Scientist: An arginine on a helix, beside the edge of a beta sheet, marks this site on the iron-only hydrogenase system regulator from Bacillota.

The target is: MYQHISVVGILVPHRAELGPQVQEVLTRHGDAILSRAGLPDGDKENGIITLTLAADQARAEAVAADLRRLPGVTAASLSLR

The starting minibinder, 65 residues long, is: SSRLERFRKIMAEYAPELLDGFDFEFKEEGNNIQITVTPDEDPTDEEKKERADEFAKIIQALLAQ

Folding the sequences together gives this model.
Amino acid sequence: MYQHISVVGILVPHRAELGPQVQEVLTRHGDAILSRAGLPDGDKENGIITLTLAADQARAEAVAADLRRLPGVTAASLSLR
Amino acid sequence: SSRLERFRKIMAEYAPELLDGFDFEFKEEGNNIQITVTPDEDPTDEEKKERADEFAKIIQALLAQ
């Protein structure tokens, strides 16, 4: 069923402001997303989103790279062989 | 780097059994963190999903603060 699974973690500064832009990126990659979760961070100004992706390393990095184009966003990818 | 050390500490506290069954590569450049996990044995699809859930929690902890 899954050839490759990856995880992408995203630290979103100013989540009230950047949240819609993050969601737009996730929508473009929606076919690869198996699950996602979100939590506030700091004094609830920031957010952390984790994604589990049906994606190899190259695809997971493409998702992470799109997210990193947003100002102040940190994205960590973890790829399972 | 300090994030690599935090990653290892979180792994040891949260899911130490994962340290024995996998090789990890960790690369960090600014706002880019890349981790490659190579299991010793090919996992089933169910094992992959369970491990992904565990790793998602670890990454969440790594990014916090």

How does it sit?

Colleague: Its second strand pairs with the target's edge strand from A75 to R81, near that arginine, R68, while its third helix covers the sheet's face. Every structure and outcome here is a computed prediction, not a laboratory measurement.

Scientist: Take Q to S at position 65, the binder's last residue, which grazes target D41. What happens to binding?

Colleague: It likely stays put. Serine finds no steady contact, and binder K48 leaves target I5. The tail seems to contribute little.

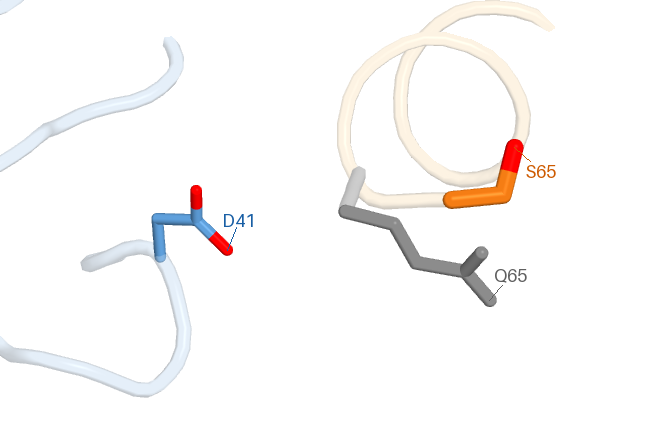
Q to S at position 65 near target D41, with the old side chain gray, the new one orange and target residues blue. Each close-up shows one of several predicted models, with close polar atoms joined by dashes; the text counts only contacts that most of the models share.

Scientist: In the third helix, K49 brushes target I5. Would K to L at position 49 make binding worse or better?

Colleague: Neither, by prediction. Leucine rests against target Y2, a contact probably too peripheral to matter.

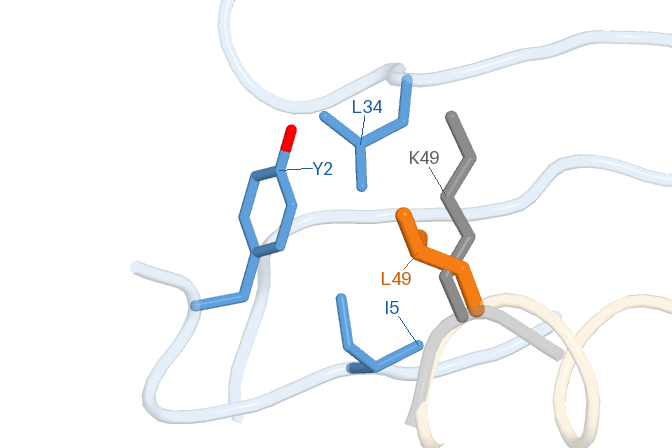
K to L at position 49, with target Y2, I5 and L34.

Scientist: Binder loop residue N31 touches target R68 and T74 and hydrogen-bonds to R68 and the backbones of V73 and A75. Is N to Y at position 31 worth keeping?

Colleague: No, predicted binding declines sharply, and no reliable complex emerges. A bulky ring probably cannot fit where the small asparagine anchors the start of the strand pairing.

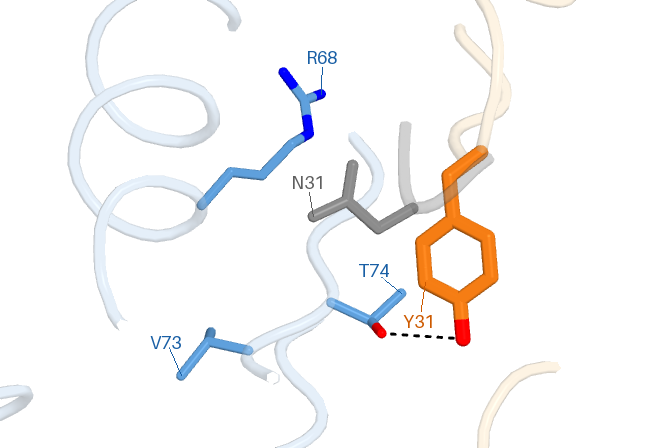
N to Y at position 31, with target R68, V73 and T74.

Scientist: What happens with F to H at position 55 plus A to P at position 64? In the binder's third helix, F55 lies against target L78 and L80, and A64 skims target D41 and I48.

Colleague: Binding likely falls a long way, with no trustworthy placement. Histidine brings polarity to a greasy patch and proline can disrupt a helix, so either could be responsible.

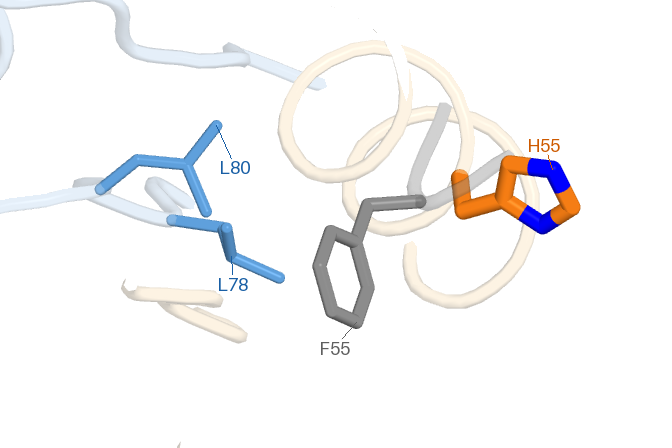
F to H at position 55, laid onto the earlier design's pose, with target L78 and L80.

Scientist: Binder I35 pairs its backbone with target S77 and S79 and touches L78. Would I to M at position 35 hurt or help?

Colleague: Neither is expected. Methionine keeps those contacts, presumably because it is also hydrophobic. Elsewhere, gains such as a salt bridge from binder E25 to target R81 come with losses, including binder V37's packing.

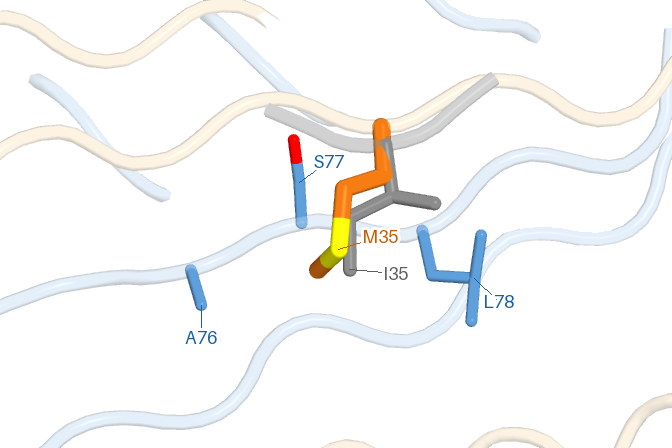
I to M at position 35, with target A76, S77 and L78.

Scientist: Further along that strand, V37 presses on target L78 and L80 and pairs with S79 and R81. Is V to A at position 37 worth adopting?

Colleague: Yes, predicted binding improves, making this the running best. Alanine keeps the backbone bonds but gives up the leucine contacts, while binder F22 now reaches target L80. The smaller side chain may let its neighbors settle closer.

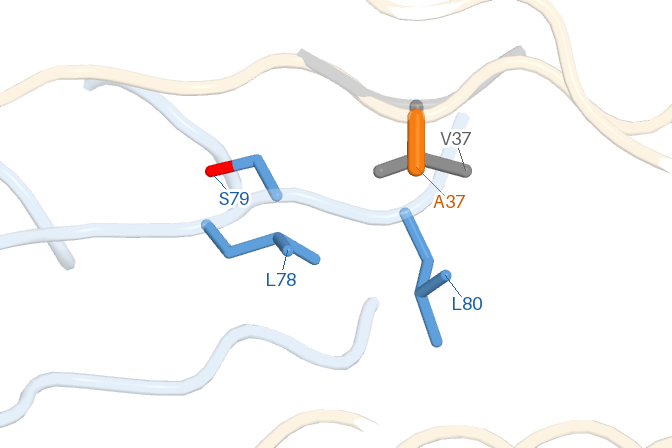
V to A at position 37, with target L78, S79 and L80.

Scientist: With A37 in place, what about I to V at position 35 plus F to W at position 55? Both old residues touch target L78, and F55 also meets L80.

Colleague: Binding likely drops steeply. Valine preserves the strand pairing and the L78 contact, while tryptophan keeps L78 but loses L80. The larger ring may fit poorly, though neither change is isolated.

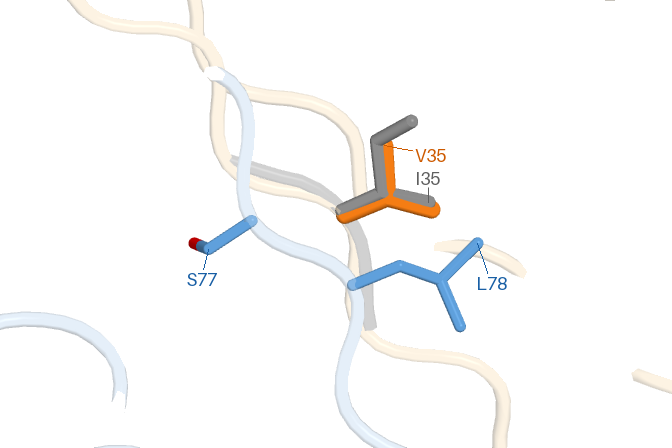
I to V at position 35, with target S77 and L78.

Scientist: D45, in the third helix, touches target M1 and hydrogen-bonds to the backbone of M1 and Y2. Would D to E at position 45 be worse or better?

Colleague: Neither, as modelled. Glutamate loses those bonds and leans on target Y2, suggesting that they add little.

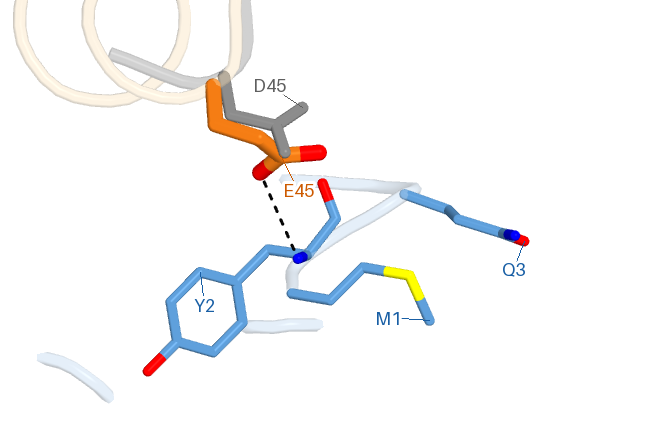
D to E at position 45, with target M1, Y2 and Q3.

Scientist: Are F to K at position 22 and I to D at position 35 worth keeping together? F22, in the first strand, covers target L80, and I35 touches L78.

Colleague: No, predicted binding declines greatly, and the binder has no dependable position. Both put charges among hydrophobic groups, which is probably costly, but the blame cannot be divided.

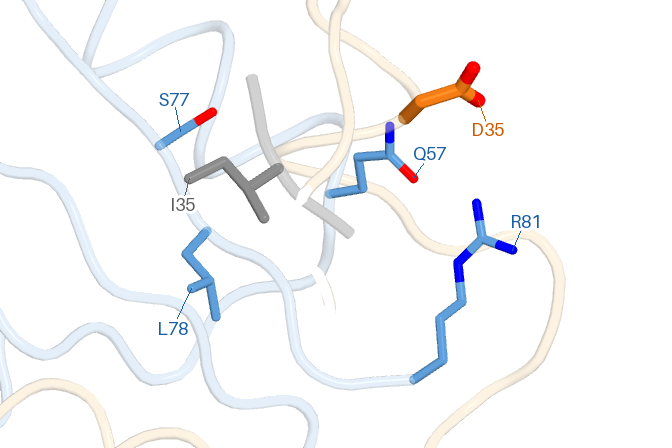
I to D at position 35, laid onto the earlier design's pose, with target Q57, S77, L78 and R81.

Scientist: What happens with N to Y at position 32 plus I to L at position 33? In the second strand, N32 touches and hydrogen-bonds to target R68, while I33 pairs with A75 and S77 and touches A76.

Colleague: Binding likely goes up, and this becomes the running best. Tyrosine spreads across target A64, R68, A75, A76 and S77 and hydrogen-bonds to S77. Leucine retains the pairing but leaves A76. The ring plausibly fills the space between the target's helix and strand, though this variant cannot separate the changes.

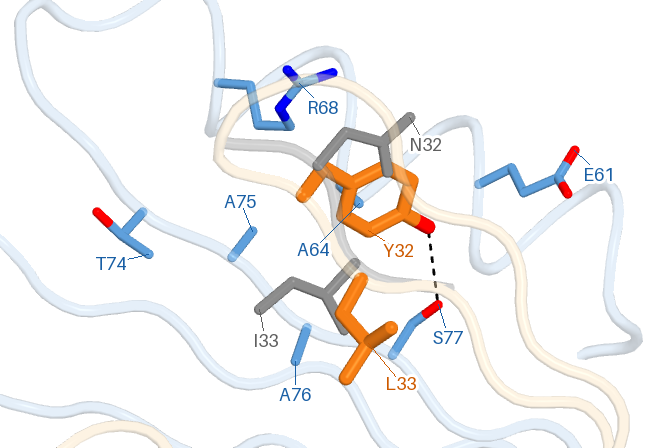
N to Y at position 32 and I to L at position 33, with target A64, R68, A75, A76 and S77.

Scientist: Carrying those forward, would F to M at position 55 plus A to N at position 64 hurt or help? F55 still covers target L78 and L80, and binder A64 grazes D41 and I48.

Colleague: They are predicted to hurt badly. Methionine touches target I5, S6 and V7 as well as both leucines, and asparagine meets I48. However, binder F7 leaves target L78 and binder Q34 leaves target E61. The interface may shift unfavorably through either change, despite the added contacts.

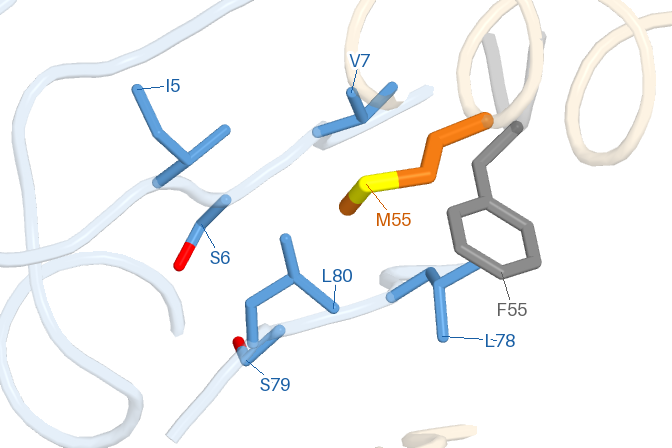
F to M at position 55, with target I5, S6, V7, L78 and L80.

Scientist: Binder Y32 lies between target R68 and the edge strand, bonded to S77. Is Y to F at position 32 worth adopting?

Colleague: No, modelled binding declines. Phenylalanine touches the same residues but lacks the hydroxyl and loses the S77 hydrogen bond, so that bond probably matters.

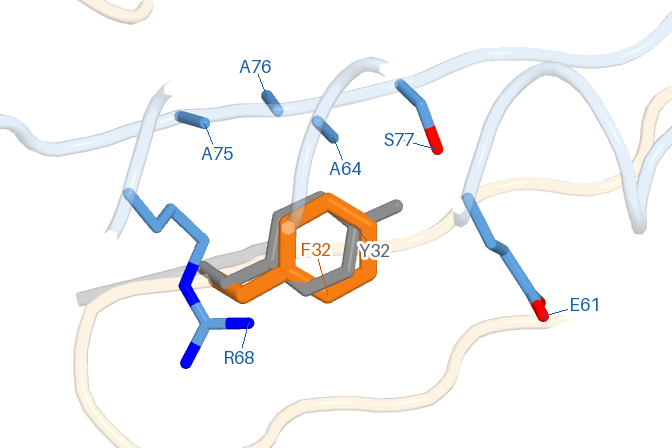
Y to F at position 32, with target A64, R68, A75, A76 and S77.

Scientist: T36, in the pairing strand, touches target R81. What does T to V at position 36 do to binding?

Colleague: It likely stays level. Valine keeps R81 and adds target Q57. The similar branched shape seems sufficient.

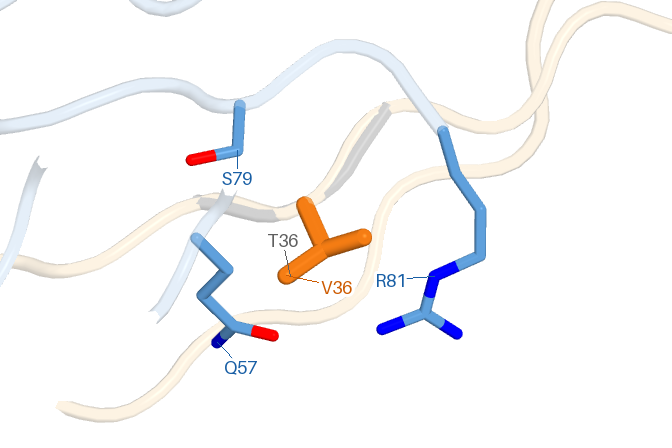
T to V at position 36, with target Q57, S79 and R81.

Scientist: In the running best, D45 touches target M1 and bonds to Y2's backbone. Would D to E at position 45 be worse or better in this setting?

Colleague: Neither is predicted. Glutamate only skims target Y2 and Q3, again suggesting that the grip on this terminus is dispensable.

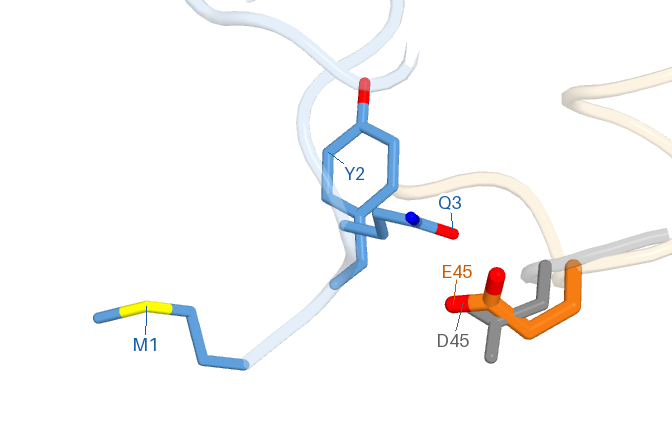
D to E at position 45, with target M1, Y2 and Q3.

Scientist: Is Y to W at position 32 with A to W at position 52 worth keeping? Y32 spans target R68 and S77, while A52, in the third helix, lightly touches target I5, V7, T52 and L80.

Colleague: No, computed binding falls sharply, leaving no convincing complex. Either tryptophan could overcrowd the interface.

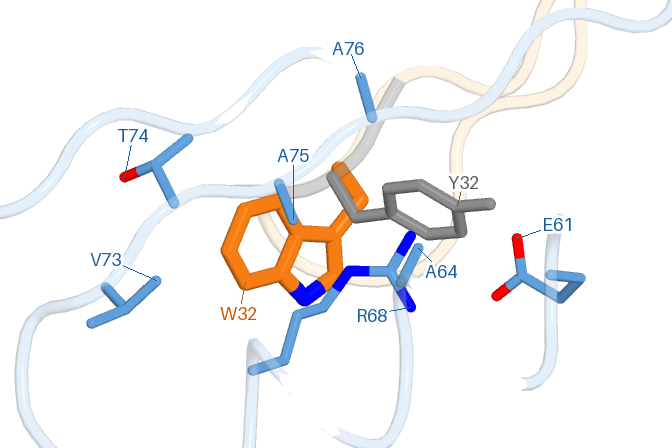
Y to W at position 32, with target A64, R68, A75 and A76.

Scientist: What happens with Y to L at position 32 plus D to Q at position 45? The tyrosine bonds to target S77, and the aspartate contacts M1 and Y2.

Colleague: Binding likely goes down. Leucine keeps target R68, A75 and A76 but loses A64 and S77. Glutamine still bonds to target Y2, though binder K48 no longer does. Since position 45 tolerates glutamate, losing tyrosine is the likelier cause, but it is not isolated.

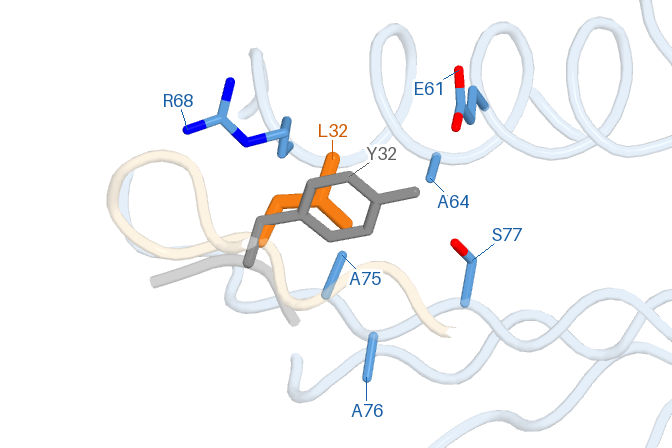
Y to L at position 32, with target A64, R68, A75, A76 and S77.

Scientist: Q34, in the pairing strand, touches and hydrogen-bonds to target E61. Would Q to R at position 34 hurt or help?

Colleague: Neither, by prediction. Arginine forms a salt bridge with E61 and touches target Q57, perhaps just trading one polar interaction for a comparable one.

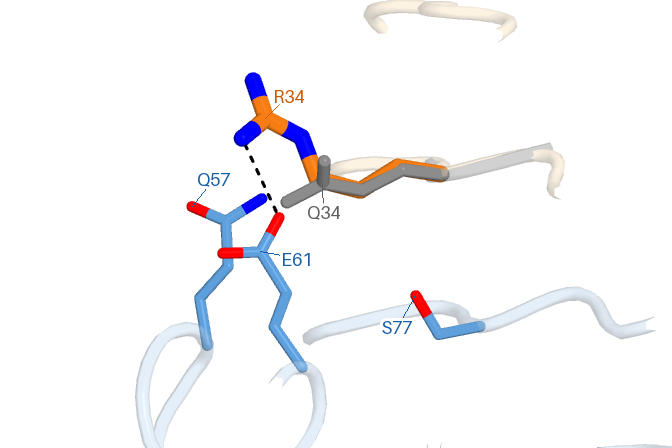
Q to R at position 34, with target Q57, E61 and S77.

Scientist: Is Y to N at position 32 worth adopting, with L33 retained? It replaces the ring that lies against target A64, R68 and A75 through S77.

Colleague: No, expected binding declines. Asparagine touches and bonds to only R68. This supports tyrosine as a contributor to the earlier paired gain, since L33 cannot sustain that level without it.

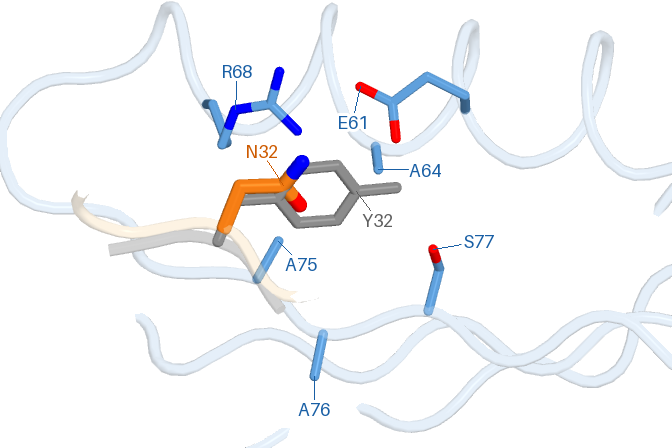
Y to N at position 32, with target A64, R68, A75, A76 and S77.

Scientist: And Q to Y at position 34, replacing the glutamine bonded to target E61? What happens to binding?

Colleague: It likely plunges. The new ring touches E61 and hydrogen-bonds to target R68, but binder Y32 loses target A64, A76 and its bond to S77. The tyrosines seem to compete for space.

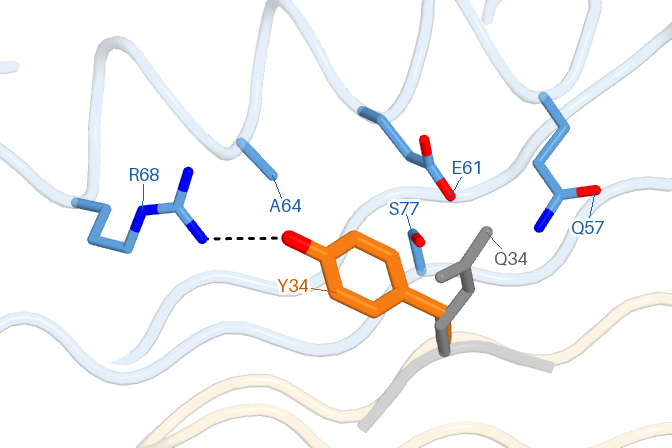
Q to Y at position 34, with target E61, A64, R68 and S77.

Scientist: Which design is best overall?

Colleague: The one carrying V to A at position 37, N to Y at position 32 and I to L at position 33. It is predicted to bind better than the start, with a confidently modelled interface.

Its sequence is: SSRLERFRKIMAEYAPELLDGFDFEFKEEGNYLQITATPDEDPTDEEKKERADEFAKIIQALLAQ

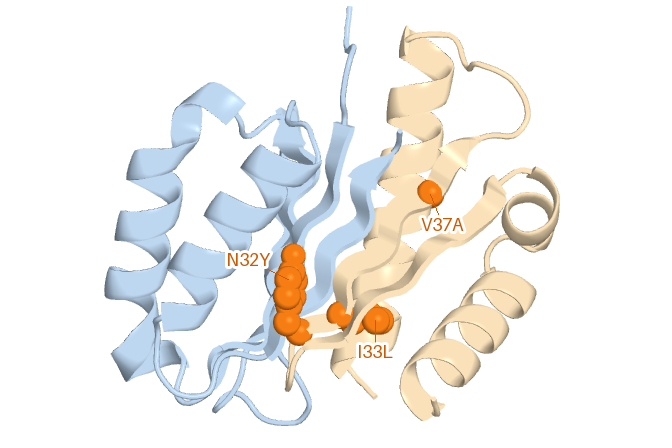
The final complex, with the target pale blue, the binder pale orange and side chains that differ from the start as orange spheres.

Scientist: So what does this target want from a binder?

Colleague: The predictions favor backbone pairing along target A75 to R81, through binder positions 31, 33, 35 and 37. They favor asparagine at 31, tyrosine at 32 for both its ring and its hydroxyl, a flexible polar residue at 34 facing target E61, a hydrophobic one at 35, and alanine over valine at 37.

Binder F22 and F55 cover the target's L78 and L80 patch, while A56, I59 and L63 cover the sheet around target V7 to I10. Every variant replacing F55 fares much worse in the models, though always alongside another change. Positions 36, 45, 49 and 65 look tolerant. The predictions argue against tyrosine at 31 or 34 and, less certainly because those changes come in pairs, against charges on the leucine patch, tryptophan at 32, 52 or 55, and proline in the third helix.